Our target is a HicB family antitoxin of a type II toxin-antitoxin system, from an unclassified Spirochaetota bacterium.

Target sequence: MLPIVDYGSIAIVVPHVTAVGSTVTEDDKPGFEVFLTGMEDPVIIGFDTEDEATEARNELIAIIAQYHYTRELGPDFDINDLMNDKDDEGINEH

Starting binder: SNNFELLLRLFVNYLISQAKKFGMDKDKEIDDLLAALEQAADSGDYKKVVKVLKKLYVLFQEKLDKTKDPEDKAQYSQPINQVKFILYFLKKNQ

Backbone model:
């Protein structure tokens, strides 16, 4: 997955995001702020509805977390090992 | 930890959003599994999260294998990659 999120009028380069701000409303358009390395002012990404802005904000946060988490976990893993892991299938600890 | 639960919910919600965006929830079996996944993640039933994710992976892979349109293949690959990541995240944090 490329570490870029394209919102149309702007594409956010995930490694350069320093913070994701709260949802805001500007000119009756809901959105959220994205803070970037090397920029003093945040970028505001706008949406048609508050629900769309909230969903997009949550998605960006998830993408950023995944990017950093993947780098900490090291090289890619083999899904066949995970799908064949009998520990997960035999867990009856409830 | 609270961070583990928060991250899992974010990653699961992102998967559900991707699947709905690509119309995969029009398949009743997938729609039922997505609802079960959301409930399991919300309740902290991580063993059920793993079981549901493995079922979703199989169904998503079947949809990918049946489609020949390159744009549709690229779309179906996104939720598949998200399932792989969540399984990896859960394995690492056990």
């Amino acid at each position: 997955m490329l570490p870029i999120v394209d919102y149309g009028s702007i594409a956010i380069v995930v490694p350069h995001v320093t913070a994701v701000g709260s949802t805001v409303t500007e000119d009756d358009k809901p959105g959220f702020e994205v803070f970037l390395t090397g920029m003093e002012d945040p970028v505001i990404i706008g949406f048609d509805t508050e629900d769309e802005a909230t969903e997009a904000r949550n998605e960006l946060i998830a993408i950023i977390a995944q990017y950093h988490y993947t780098r900490e976990l090291g090289p890619d893993f083999d899904i066949n090992d995970l799908m064949n892991d009998k520990d997960d299938e035999g867990i009856n600890e409830h | 930890s609270n961070n583990f639960e928060l991250l899992l919910r974010l990653f699961v919600n992102y998967l559900i959003s991707q699947a709905k965006k690509f119309g995969m929830d029009k398949d009743k079996e997938i729609d039922d599994l997505l609802a079960a996944l959301e409930q399991a993640a919300d309740s902290g039933d991580y063993k059920k999260v793993v079981k549901v994710l493995k079922k979703l992976y199989v169904l998503f892979q079947e949809k990918l294998d049946k489609t020949k349109d390159p744009e549709d293949k690229a779309q179906y690959s996104q939720p598949i990659n998200q399932v792989k990541f969540i399984l990896y995240f859960l394995k690492k944090n056990q």

Every structure and outcome here is computed by a structural model, so treat them as plausible predictions that nobody has measured.

In round one, carrying p.Phe11Pro, the binder is predicted to attach to the target far less firmly. In the parent, meaning our best design so far, Phe11 sits in the binder's first helix and lies against the target's Ala62, Ala65 and Gln66. With proline, the model finds no trustworthy arrangement of the complex. Proline removes the broad ring and lacks the backbone NH that a helix needs, so both the contact and its support probably suffer. We keep phenylalanine.

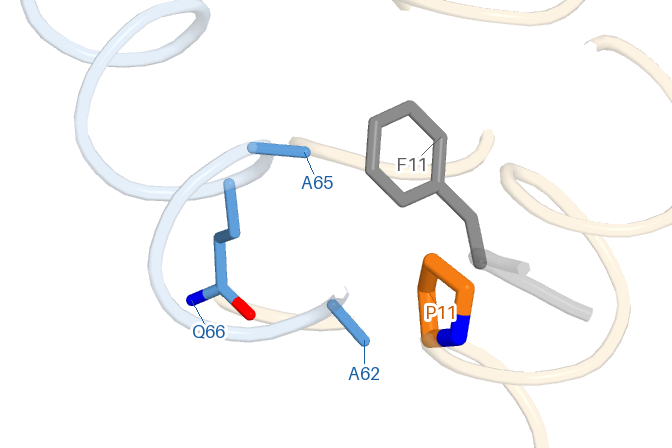
A close-up of p.Phe11Pro by target Ala62, Ala65 and Gln66, with the old side chain gray, the new one orange and the target's residues blue. Here and below, any dashes link polar atoms that lie close in one sampled model; the text counts only contacts that most of the models share.

Here is the call for p.Gln82Ile, in the binder's fourth helix: predicted binding is up. The glutamine makes a hydrogen bond to target Gln66, which the isoleucine only grazes. Around it, the interface shifts. The binder's Tyr14 now hydrogen-bonds to Gln66, and its Tyr88 meets target Tyr69 and hydrogen-bonds to target Glu72, while its Leu7, Phe11 and Ser17 each give up some contact. The benefit may therefore be indirect, a matter of how the neighbors settle. This design becomes the parent.

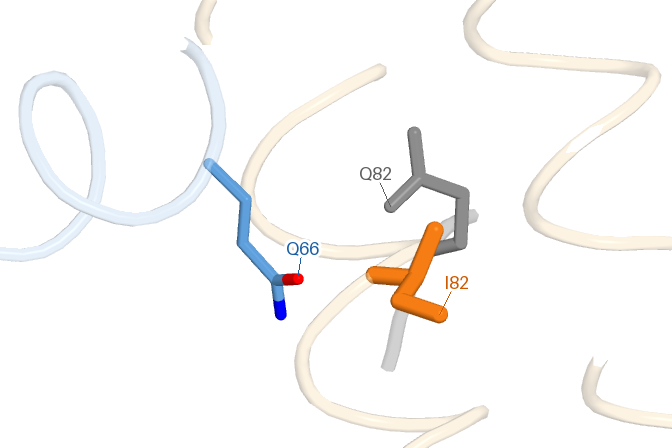
The p.Gln82Ile replacement beside target Gln66.

The p.Phe85Asn variant probably binds the target worse. Phe85, also in the binder's fourth helix, rests against target Gln66 and Tyr69. Asparagine hydrogen-bonds to Gln66 and touches target Thr70, but leaves Tyr69, and the new hydrogen bonds from binder Tyr14 and Tyr88 disappear. A small polar group seems a poor trade for a large nonpolar face, and the parent stands.

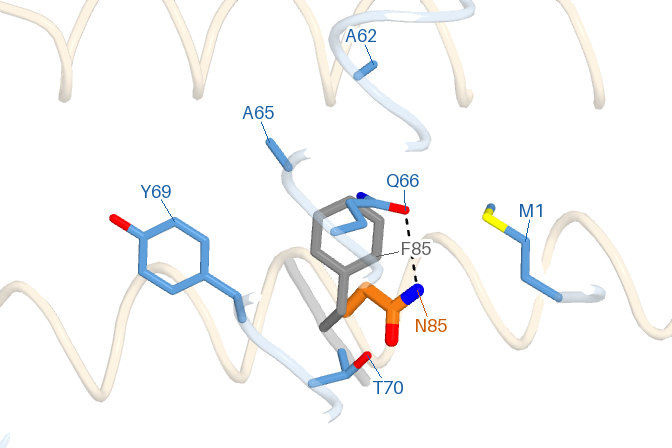
The p.Phe85Asn replacement with target Gln66, Tyr69 and Thr70.

If p.Phe11Trp is applied to the binder, we expect binding to go down. In this parent, Phe11 covers target Ala62 and Ala65. Tryptophan keeps those, extends to target Gln66 and Tyr69, and hydrogen-bonds to the backbone of Ala62. But binder Tyr14 and Tyr88 lose their hydrogen bonds, and binder Lys92 loses its salt bridge to target Glu72. The bigger ring may gain its contacts by displacing its neighbors. Phenylalanine stays.

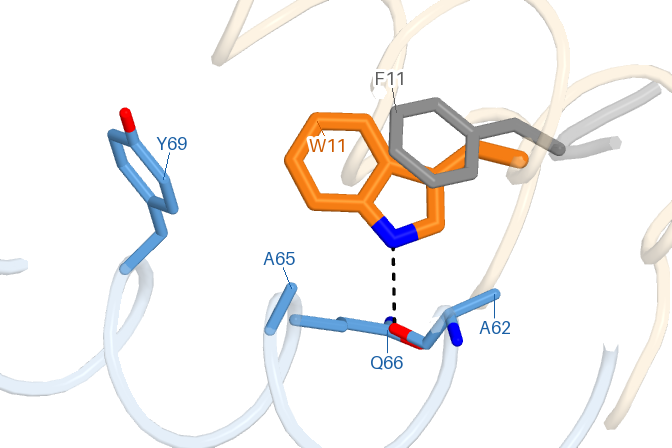
The p.Phe11Trp replacement with target Ala62, Ala65, Gln66 and Tyr69.

Carrying p.Tyr57Leu, the modeled complex appears less stable than the parent's. We are now in the binder's third helix, where tyrosine leans on target Ile79 and Met83. Leucine reaches the same residues, so the contacts alone don't explain the drop. Perhaps the broad ring covers these nonpolar side chains more fully. We keep the tyrosine.

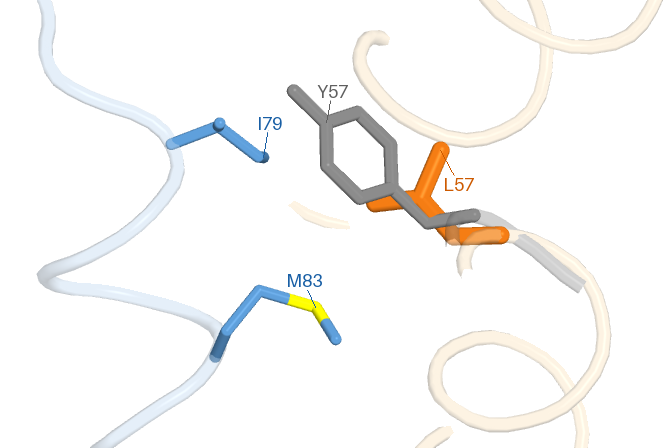
The p.Tyr57Leu replacement against target Ile79 and Met83.

When p.Phe85His is modeled, the complex is greatly destabilized. Where the binder's phenylalanine lies against target Gln66 and Tyr69, histidine leaves us with no reliable placement of the binder. It is aromatic too, but smaller, with nitrogens that need hydrogen-bond partners when buried. Together with asparagine, this suggests the site prefers a nonpolar side chain. We drop the replacement.

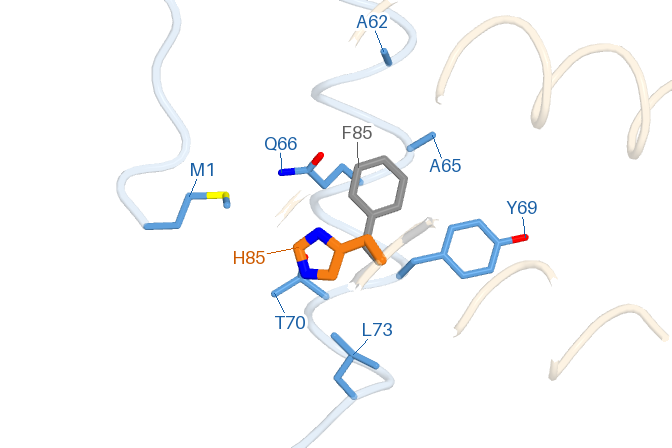
The p.Phe85His replacement among target Ala65, Gln66, Tyr69 and Thr70.

Carrying p.Ile82Ser, the binder is expected to hold the target much less firmly. Both side chains merely brush target Gln66. Binder Lys84 gains contact with target Phe77, but the hydrogen bonds from binder Tyr14 to target Gln66 and from binder Tyr88 to target Glu72 go. These changes hardly account for so large a fall. Isoleucine may supply nonpolar bulk that steadies this part of the binder, and we retain it.

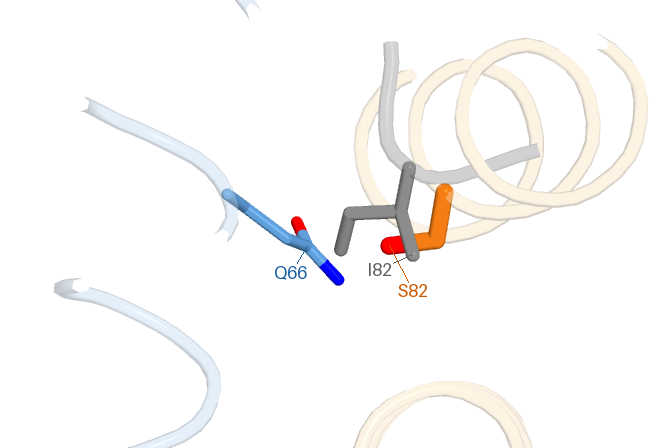
The p.Ile82Ser replacement near target Gln66.

For p.Ile82Phe, the call is that predicted binding is down. Phenylalanine goes beyond isoleucine's glancing contact and presses against target Ala62 and Gln66. Binder Leu10 also gains contact with Ala62, yet the same tyrosine hydrogen bonds are lost. With glutamine, serine and phenylalanine all behind isoleucine, my inference is that this position suits a compact nonpolar group. The parent is unchanged.

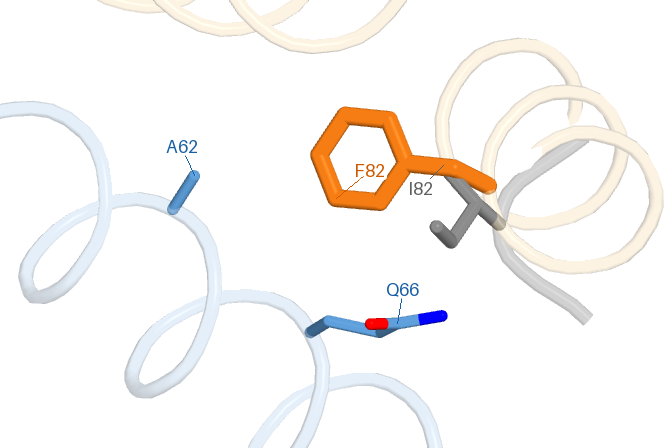
The p.Ile82Phe replacement with target Ala62 and Gln66.

The p.Tyr14Ile variant probably binds far worse. Tyr14, in the binder's first helix, spreads across target Glu59, Ala62 and Ile63 and hydrogen-bonds to target Gln66. With isoleucine, the model cannot dock the binder with any assurance. A short, branched side chain presumably lacks the reach and flat surface of the ring, and it has no hydroxyl to offer. Tyrosine stays.

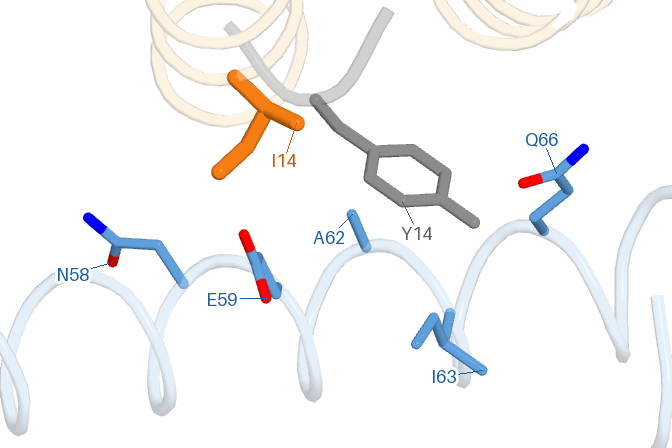
The p.Tyr14Ile replacement with target Glu59, Ala62, Ile63 and Gln66.

If we apply p.Tyr14Ala, binding is predicted to go down sharply. Again no dependable complex emerges. Alanine suits a helix very well, so the likely cause is the loss of the side chain that spans target Glu59, Ala62, Ile63 and Gln66. Both replacements at this position remove ring and hydroxyl together, so we cannot separate their contributions. We keep the parent.

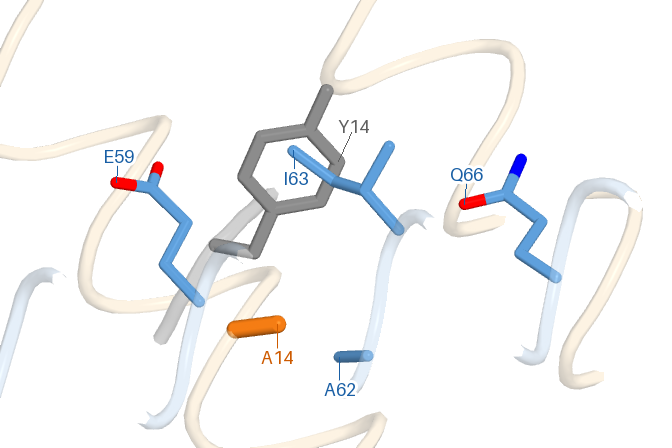
The p.Tyr14Ala replacement facing target Glu59, Ala62, Ile63 and Gln66.

With p.Phe85Met, the computed complex appears less stable than the parent's. Methionine touches target Gln66 and Tyr69 just as phenylalanine does, and binder Phe11 and Tyr88 even gain contacts, with target Tyr69 and Phe77 respectively. So the contacts don't show us the cause. Being nonpolar is apparently not enough here, and a rigid, flat ring may fit better than a flexible chain. Phe85 remains.

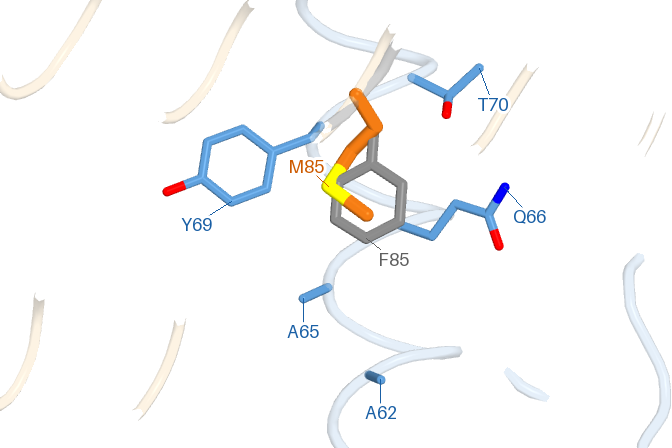
The p.Phe85Met replacement with target Gln66 and Tyr69.

When we model p.Lys84Ile, the complex is stabilized. The lysine, in the binder's fourth helix, touches target Ile79. Isoleucine keeps that contact and adds target Phe77, in a nearby loop. Both are nonpolar, so they plausibly prefer a hydrocarbon to a side chain with a charged tip. Elsewhere, binder Lys92 and Asn93 pick up target Tyr69, while binder Lys54 loses a hydrogen bond to the backbone of target Leu82, and binder Lys91 its salt bridge to target Asp85. We have a new parent, with isoleucine at both 82 and 84.

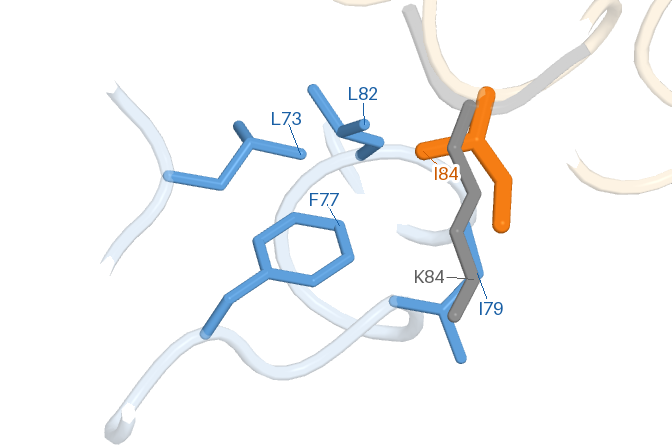
The p.Lys84Ile replacement with target Phe77, Ile79 and Leu82.

Carrying p.Lys54Asn, the binder is predicted to attach about as firmly as the parent. Lys54, in the binder's third helix, lies along target Met83 and hydrogen-bonds to its backbone. Asparagine keeps the touch and loses the bond. Binder Tyr88 gains target Leu82, while binder Tyr14, Ile84 and Asn93 each shed an interaction. The lysine's bond seems dispensable, but with no gain we stay with the parent.

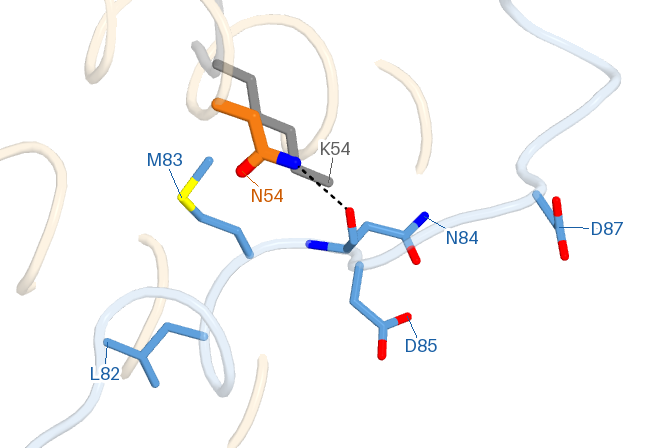
The p.Lys54Asn replacement near target Leu82, Met83 and Asp85.

Here is the call for p.Phe85Asn on this newer parent: predicted binding is down. The binder's phenylalanine now covers target Ala65, Gln66 and Tyr69. Asparagine gives up Ala65 and hydrogen-bonds to target Thr70. Binder Phe11 shifts from target Ala62 toward Gln66 and Tyr69, and binder Gln78 bonds to Gln66 as binder Tyr14 lets go of it. The new polar contacts apparently don't repay the loss of the ring, so we keep it.

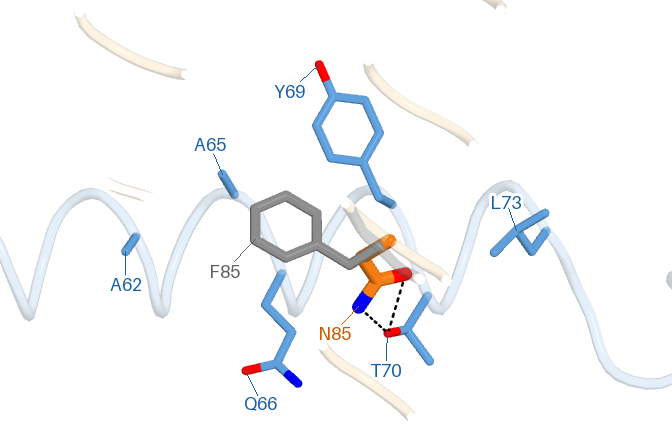
The p.Phe85Asn replacement with target Ala65, Gln66, Tyr69 and Thr70.

The p.Phe11His variant probably binds the target much worse. The parent's ring lies over target Ala62 and Ala65, and with histidine the model gives no credible complex. Alanine's methyl groups offer nothing to a polar ring's nitrogens. Taking proline and tryptophan into account, the site seems to need an intact helix and a nonpolar ring of about phenylalanine's size. The parent stands.

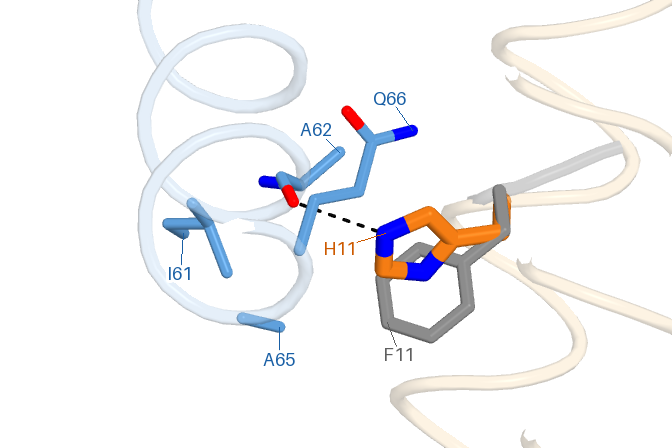
The p.Phe11His replacement with target Ile61, Ala62, Ala65 and Gln66.

If p.Leu10Ile is applied, binding is expected to go up. Leucine, in the binder's first helix, touches target Asn58, Ile61 and Ala62. Isoleucine retains only Asn58, and binder Lys92 loses contact with target Tyr69. The contacts don't explain the improvement. The side chains are isomers, so shape is the natural suspect: branching nearer the backbone may let this helix sit more comfortably. This becomes the parent.

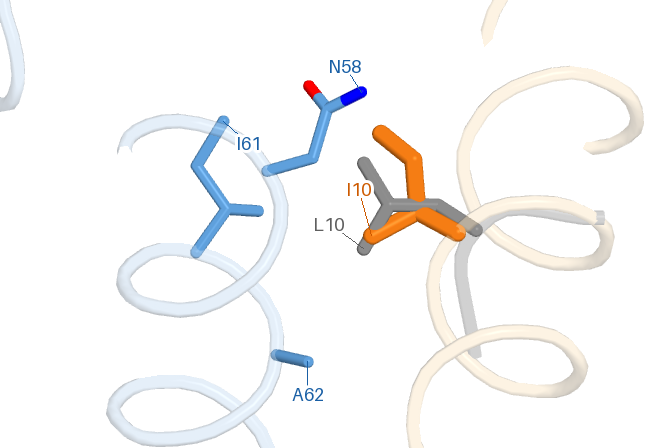
The p.Leu10Ile replacement with target Asn58, Ile61 and Ala62.

Carrying p.Lys92Leu, the modeled complex appears about as stable as the parent's. Near the end of the binder's fourth helix, lysine forms a salt bridge with target Glu72. Leucine trades that for contact with target Tyr69. A salt bridge at the rim of an interface competes with water and is often worth little, so the exchange may be roughly even. We keep the lysine.

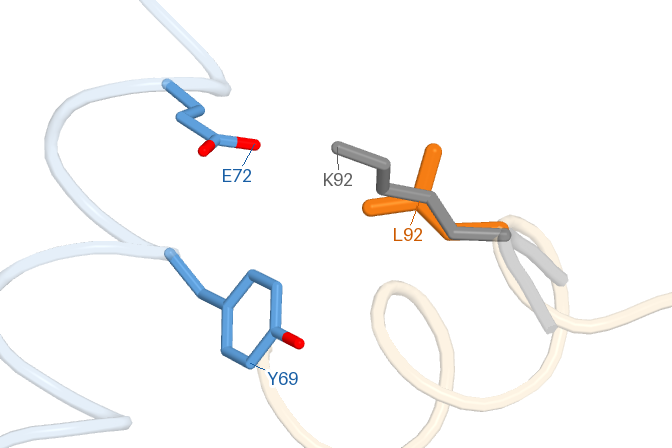
The p.Lys92Leu replacement with target Tyr69 and Glu72.

When p.Asn81Lys is modeled, the stability of the complex is essentially unaffected. At this position in the binder's fourth helix, either side chain only skims target Gln66, and no other contact changes. The added positive charge seems to find no partner. Asparagine stays.

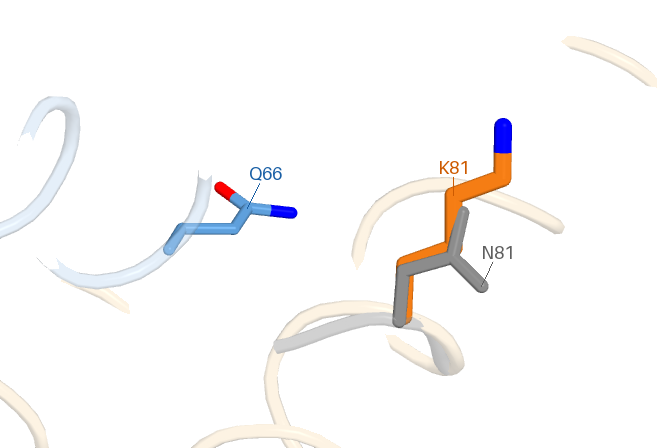
The p.Asn81Lys replacement near target Gln66.

Carrying p.Phe85Asn alongside its isoleucines at 10, 82 and 84, the binder is predicted to attach less firmly than the parent. Asparagine again stays by target Gln66 and Tyr69, loses target Ala65 and hydrogen-bonds to target Thr70, while binder Phe11 gains Tyr69. This time no other contact is lost, which points to the missing ring itself as the likely cost. We keep phenylalanine.

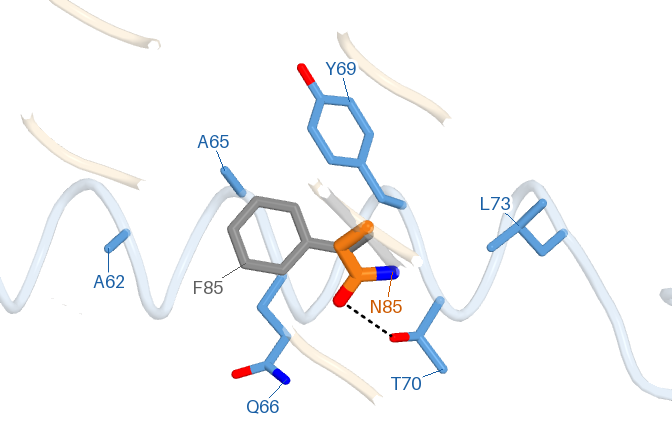
The p.Phe85Asn replacement among target Ala65, Gln66, Tyr69 and Thr70.

That leaves our best design, which carries p.Leu10Ile, p.Gln82Ile and p.Lys84Ile. It is predicted to bind far better than the starting binder, and the model is confident of its interface.

Final binder: SNNFELLLRIFVNYLISQAKKFGMDKDKEIDDLLAALEQAADSGDYKKVVKVLKKLYVLFQEKLDKTKDPEDKAQYSQPINIVIFILYFLKKNQ

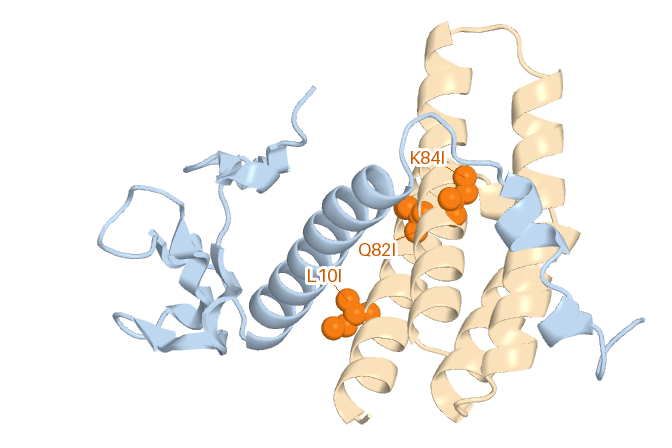
The whole final complex, with the target pale blue, the binder pale orange and the side chains that differ from the start as orange spheres.

So what does this target want from a binder? The predictions favor aromatic rings along its helical face from Glu59 to Tyr69. That means the binder's Phe11 over target Ala62 and Ala65, its Tyr14 across target Glu59, Ala62 and Ile63, and its Phe85 against target Ala65, Gln66 and Tyr69. At the nonpolar patch of target Phe77, Ile79 and Met83, they favor isoleucine over lysine at binder position 84 and tyrosine over leucine at 57. They also favor compact, branched isoleucine at binder positions 10 and 82, where direct contact is light and the benefit may come from fit. The binder's Tyr88 lies along target Tyr69, Glu72 and Leu73, though no round tests it, and binder positions 54, 81 and 92 each tolerate the one alternative tried.

The predictions argue against proline, histidine or tryptophan at binder position 11, against trading the ring at 14 for a smaller aliphatic group, against polar or flexible substitutes at 85, and against a tiny polar group or a bulky ring at 82. Throughout, they favor a well-fitting nonpolar surface over an extra hydrogen bond that costs that fit.